User: The target is a two-component system response regulator from Brevundimonas, possibly one domain of it: MAPKDKRPETDADPAFAPNSQGDSRFEIVVIDDDALILEVTLLTFREAGYSAVGFSDPLDALMWASDADPTLIVVDLKLPGIEGLDLVSAFCAFGRHAVILVSAYVDVLTTVDAMRLGVDNVLTKPAPPERLLTAAAHALDALSRAPRQDQMTFTRRERQVAEFIVAGRTTKQIAQALALSPRTVEFFRASLLRKTQSPNSAALASALTRLGFVATDA

The starting minibinder is: DKLIKYLYYGAVKILNANANEEYLEQYKFKVTDEDGTVYDVTLTKESELEENNIIKYKMTVKQGDEEEEYDLVAHLNPNTKDVFRAKIFPV

Predicted starting complex, target first:
Amino acid sequence: MAPKDKRPETDADPAFAPNSQGDSRFEIVVIDDDALILEVTLLTFREAGYSAVGFSDPLDALMWASDADPTLIVVDLKLPGIEGLDLVSAFCAFGRHAVILVSAYVDVLTTVDAMRLGVDNVLTKPAPPERLLTAAAHALDALSRAPRQDQMTFTRRERQVAEFIVAGRTTKQIAQALALSPRTVEFFRASLLRKTQSPNSAALASALTRLGFVATDA
Amino acid sequence: DKLIKYLYYGAVKILNANANEEYLEQYKFKVTDEDGTVYDVTLTKESELEENNIIKYKMTVKQGDEEEEYDLVAHLNPNTKDVFRAKIFPV
């Protein structure tokens, strides 16, 4: 007797859904080695209705962010023991997070360098709560509107499905073309929606086109 | 666990600093923890899934006569070739 439902071990468990873990997703990550400033900043965001988590150690934050769903990172430039712009560069290089730099000293050269790395804003400490919340709202809005399409890795099947989606094909049409069940195609559509952070099918098609997918000729 | 976060930072930095279209078979760098202990780290490419932009490295971490091994799996941005996801696993 052989088990009929033996699961293939090769199925990836990608952390693709932005809310697949439900309550563990955070809209904002705050990084500051000053415990009082960290606590006050977190309180400011949480009282405004954001889900927020804090890190006093920037390397703990980097490790977390390396696999995290897209979030806004609010980071202090002059963290101890680490060149601040190198750290900011690493957060920006992930390509899916928004980054606000907060610093006690912000001069023109530092601001230019930070903007070249792709930060969304630079704020001078102490940042009044209004300014912090305004900057965060703008960065989060930008993050939700423009999916970060060029940083995702897609499987062969996801690429095949994506080409048909850009061509405007329905789930049934894609299933027939690829010799898949409609349920299987819906699984890949859901994966593509998650990976592109698209709220609907129209947004998905637009995001895939901007990532360079070309319509499969009907 | 204290060492792993420094390994993450070192690995991301070395891979991003060399993010051209050519990934070397081996990278060597140093990591210094909060106590000032210096570790010699070697990343050796074990496999590559080009279709998915995933590279697996064996990470060898040496301090004196002590040696530890880890696996590093790096997911690369297909356009910039920067690391967009990284996981380090003990062997």

All structures and outcomes here come from predictions, not measurements.

In the binder, Y6 on helix 1 rests against target L59, while F84 on strand 5 touches target M152 and hydrogen-bonds through its backbone to target R96. Does Y6→L/F84→W compromise recognition of the target?

Expert: Yes, predicted recognition is severely compromised. No reliable bound arrangement emerges, and neither substitution can be blamed separately.

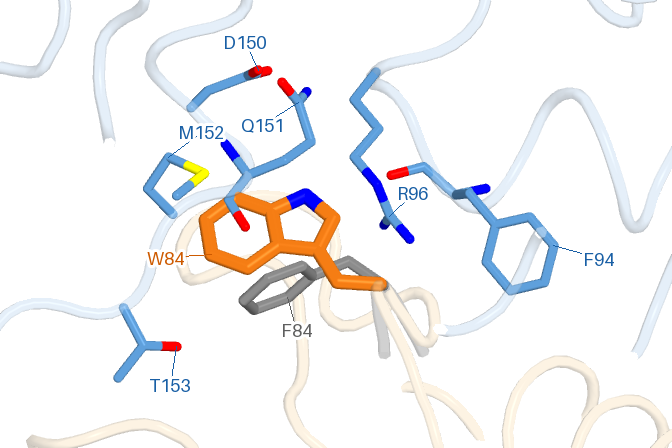
F84→W near target F94, R96 and M152, with the old side chain gray, the new one orange and target residues blue. The close-ups each come from a single predicted structure, whose polar contacts are dashed; the text goes by what most predictions agree on, which may be fewer bonds.

User: On helix 1, binder K5 forms salt bridges with target D57 and D60 and touches L59 and M63. Binder Y9 lies against target L59, L62 and I82. K5→R/Y9→G would impair recognition. True?

Expert: True, predicted recognition is greatly impaired, with no dependable placement. Glycine removes the ring covering a hydrophobic patch and may destabilize the helix, though arginine could also contribute.

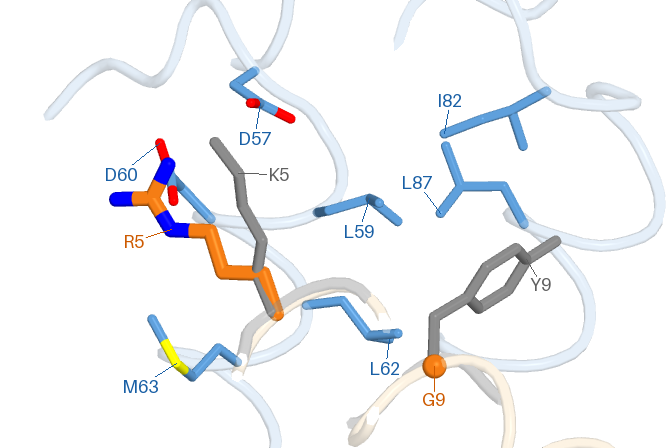
K5→R/Y9→G with target D57, L59, D60 and L62.

User: In the model, does F84→I alone, replacing the ring beside target M152, tighten or loosen the complex?

Expert: It tightens the modelled complex and becomes the best design so far. I84 keeps the backbone bond to target R96 and meets target F94 and D150. The binder shifts, and its Y8 gains a hydrogen bond to target S66. A smaller side chain may let the strand settle better.

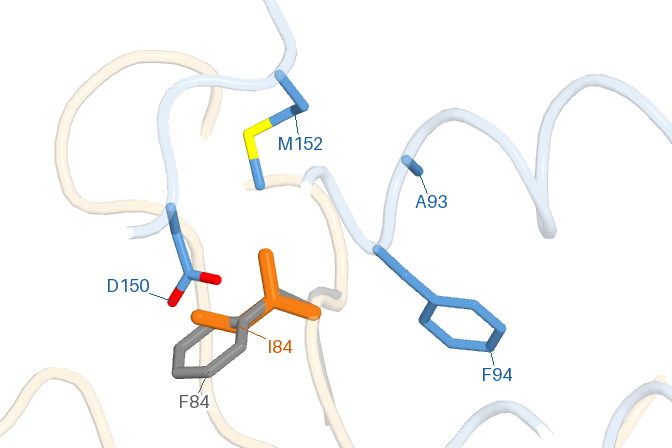
F84→I among target A93, F94, D150 and M152.

User: Binder N16 on helix 1 grazes target A93, and binder S47 on strand 2 makes no lasting contact. Does N16→E/S47→N compromise recognition?

Expert: Yes, the prediction is far worse and gives no trustworthy complex. Such sparse contacts do not explain the loss.

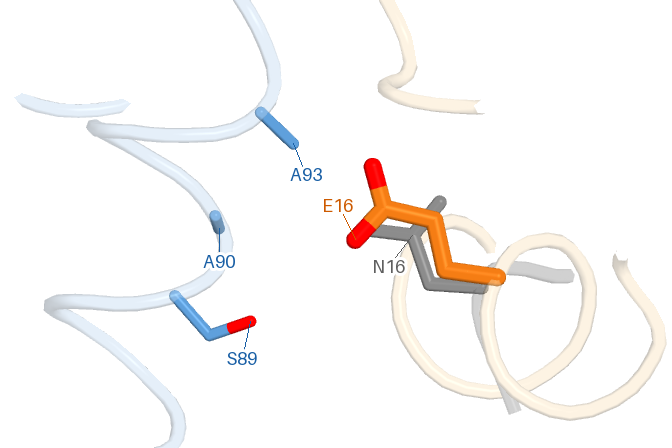
N16→E beside target S89, A90 and A93.

User: Binder K87 on strand 5 now only brushes target D67. K87→R would impair recognition. True?

Expert: True, predicted recognition falls sharply, and the binder finds no convincing position. The charge is conserved, and the cause is unclear.

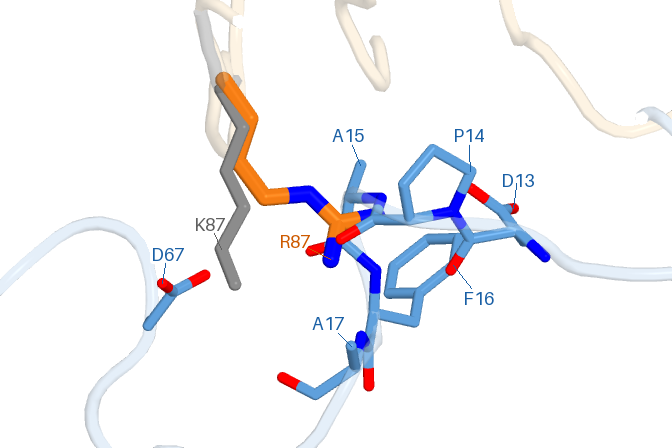
K87→R near target A15, F16, A17 and D67.

User: Binder H75 on strand 4 has no stable target partner. Does H75→Q tighten or loosen the modelled complex?

Expert: It loosens it greatly, leaving no reliable predicted arrangement. The contacts offer no reason, though histidine might support the binder's own fold.

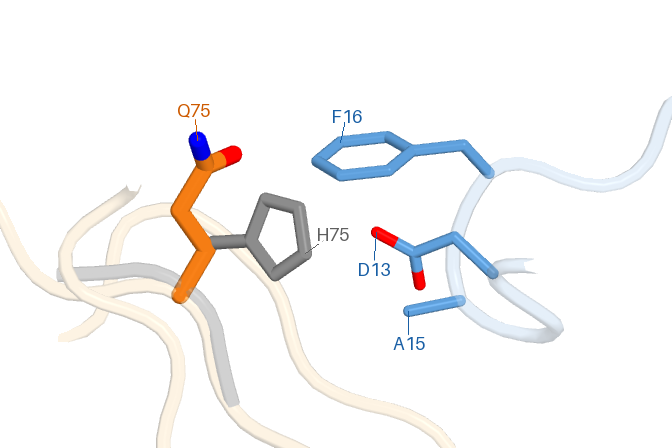
H75→Q with target D13, A15 and F16.

User: In the binder's loops, N52 makes no persistent contact and D82 leans on target A93. Does N52→D/D82→K compromise recognition?

Expert: No, predicted recognition improves greatly, and both substitutions join I84 in the best design so far. D52 forms a salt bridge with target R157, while K82 stays against target A93. The binder repositions, pairing its D71 with target R183 and its V73 with target F187. Better charge matching may help, but neither substitution is tested alone.

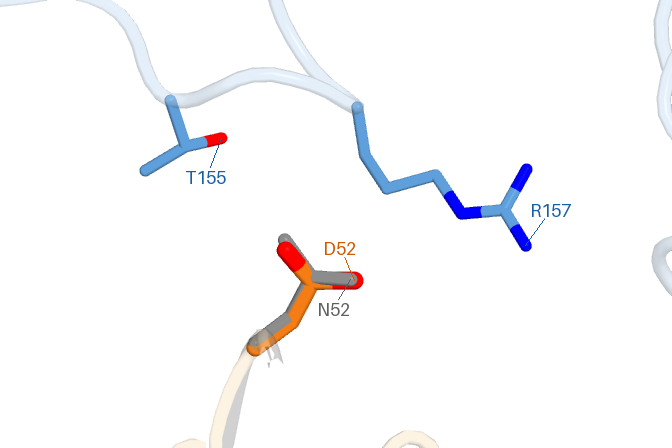
N52→D near target T155 and R157.

User: Binder V73 on strand 4 touches target F187, and binder F89 on strand 5 touches target R183, E186 and F187. V73→K/F89→Y would impair recognition. True?

Expert: True, predicted recognition is impaired. Neither new residue holds a target contact, and the shifted binder loses its salt bridge to target R183. More polar side chains probably suit the surface around target F187 less well.

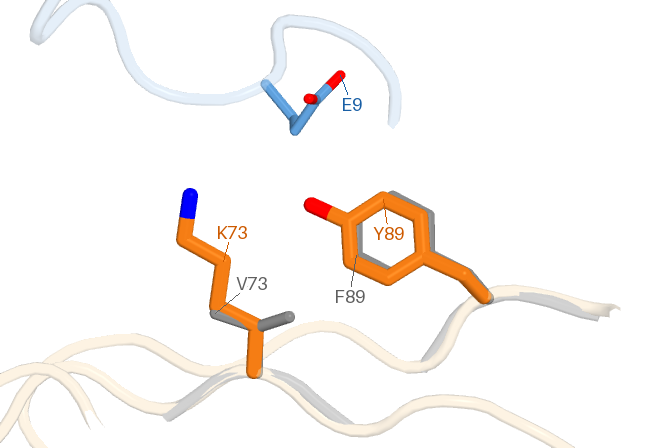
V73→K/F89→Y with target E9.

User: On strand 5, binder A86 hydrogen-bonds through its backbone to target S66, and binder K87 now rests on target F187. Does A86→L/K87→R tighten or loosen the complex?

Expert: It tightens the modelled complex, making this mutant the best design so far. The binder moves, and its L86 pairs backbone to backbone with target S66. R87 forms a salt bridge with target D67 and hydrogen-bonds to the backbone of target A17. Since K87→R alone is harmful in an earlier design, its value seems to depend on L86 or the intervening loop substitutions.

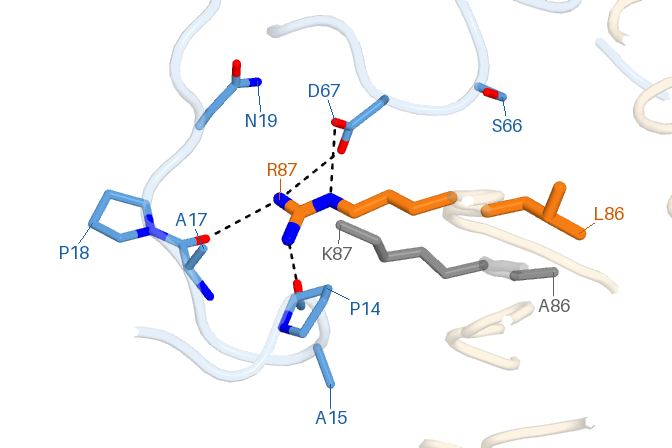
A86→L/K87→R beside target A17, S66 and D67.

User: Binder Y9 now sits against target L59, L62 and L87, while binder P90 on strand 5 skims target K6. Does Y9→E/P90→I compromise recognition?

Expert: Yes, predicted recognition suffers badly, with no credible complex. A carboxylate in that leucine patch is a likely cause, consistent with the mutant containing G9, although both carry a second substitution.

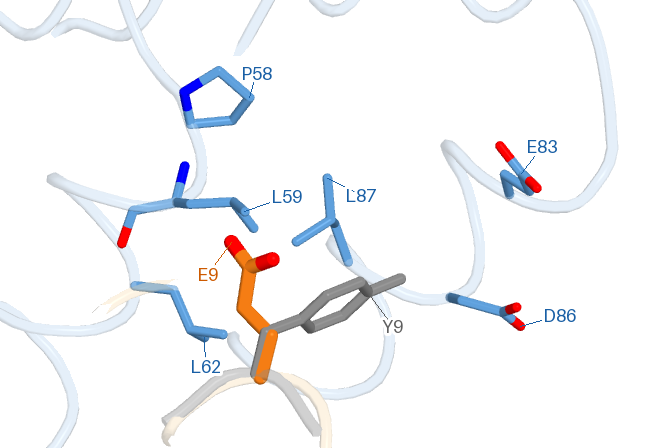
Y9→E among target L59, L62, D86 and L87.

User: Binder D52 no longer holds a steady contact, and binder P90 still skims target K6. D52→F/P90→Q would impair recognition. True?

Expert: True, the predicted impairment is large. The binder shifts and neither new residue engages the target consistently, so direct contacts explain little.

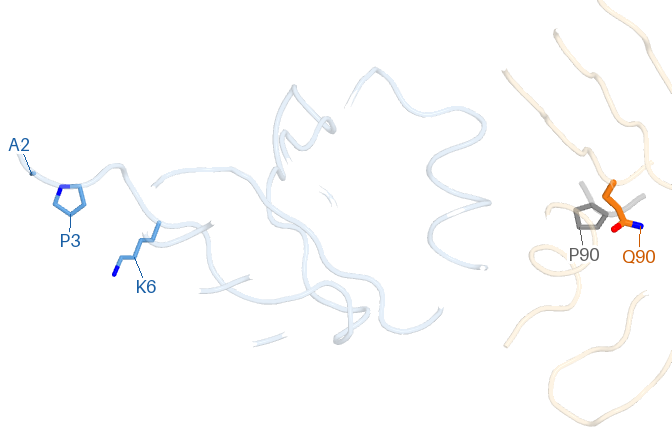
P90→Q near target A2, P3 and K6.

User: Does D52→L alone, at that same unengaged loop position, tighten or loosen the complex?

Expert: It loosens the modelled complex drastically, leaving no dependable placement. This isolates position 52. Both mutants with a hydrophobic residue here fare poorly, whereas asparagine and aspartate are accommodated, so the loop may need a small polar side chain.

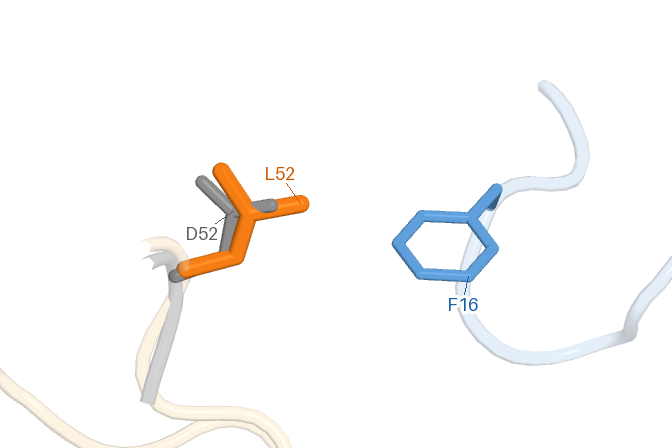
D52→L with target F16.

User: Binder I84 touches target F94 and bonds through its backbone to target R96. Does I84→V compromise recognition?

Expert: No, predicted recognition is essentially unaffected, and I84 stays. Valine keeps both interactions despite a shift of the binder, suggesting that isoleucine's extra carbon matters little.

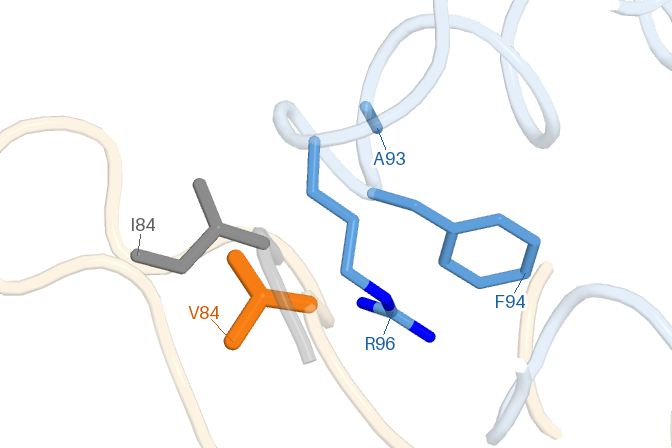
I84→V beside target A93, F94 and R96.

User: Binder D1, at the chain's start, has no regular target contact, and binder K13 on helix 1 only just reaches target D86. D1→M/K13→L would impair recognition. True?

Expert: True, predicted recognition is much poorer. The binder moves, with M1 unengaged and L13 still grazing target D86. Removing a positive charge near that aspartate might hurt, but such faint contacts leave the cause uncertain.

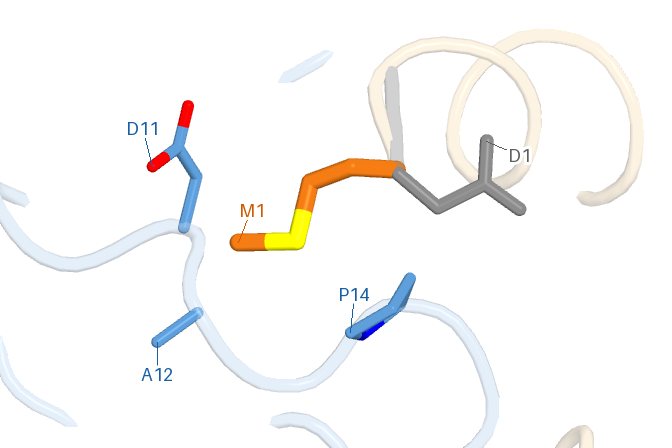
D1→M near target D11, A12 and P14.

User: With binder I84 contacting target F94 and R96, and binder P90 brushing target K6, does I84→K/P90→D tighten or loosen the complex?

Expert: Neither; the modelled complex is about as tight, so the best design so far stands. In a shifted arrangement, K84 loses target F94 but keeps the backbone bond to target R96, while D90 meets target F16. Either the F94 contact is dispensable or D90 compensates.

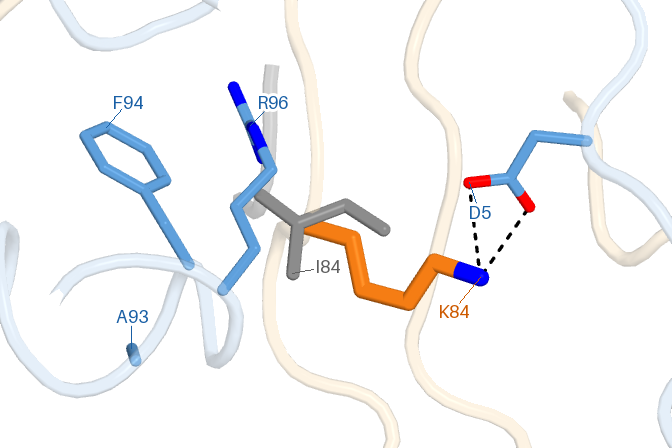
I84→K with target A93, F94 and R96.

User: Which design ranks best overall?

Expert: The one carrying N52→D/D82→K/F84→I/A86→L/K87→R, whose interface is confidently predicted and ranks far above the start: DKLIKYLYYGAVKILNANANEEYLEQYKFKVTDEDGTVYDVTLTKESELEEDNIIKYKMTVKQGDEEEEYDLVAHLNPNTKKVIRLRIFPV

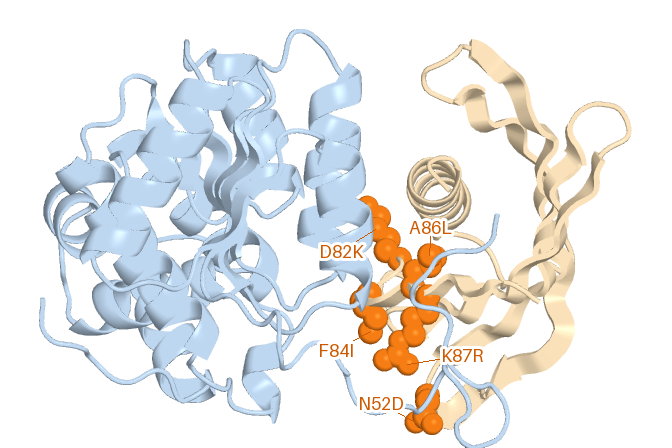
The whole final complex, with the target pale blue, the binder pale orange and side chains that differ from the start as orange spheres.

User: What does this target want from a binder?

Expert: The predictions favor a helix and a strand working together. On the binder's helix 1, I4, Y6, Y8 and Y9 supply hydrophobic and aromatic side chains to cover target L59, L62, M63 and L87, while binder K5 offers a positive charge to target D57 and D60.

On strand 5, the backbones of binder positions 84 and 86 bond to target R96 and S66, and binder R85 and R87 pair with target D67. Isoleucine is preferred to phenylalanine at 84, and valine serves about as well. R87 is favored only in the design that also has L86, and the loop residues D52 and K82 are favored as a pair.

The predictions argue against a hydrophobic residue at binder position 52 or glutamine at 75. Less certainly, since the evidence comes from double mutants, they also discourage removing the ring at 9 or making 73 and 89 more polar.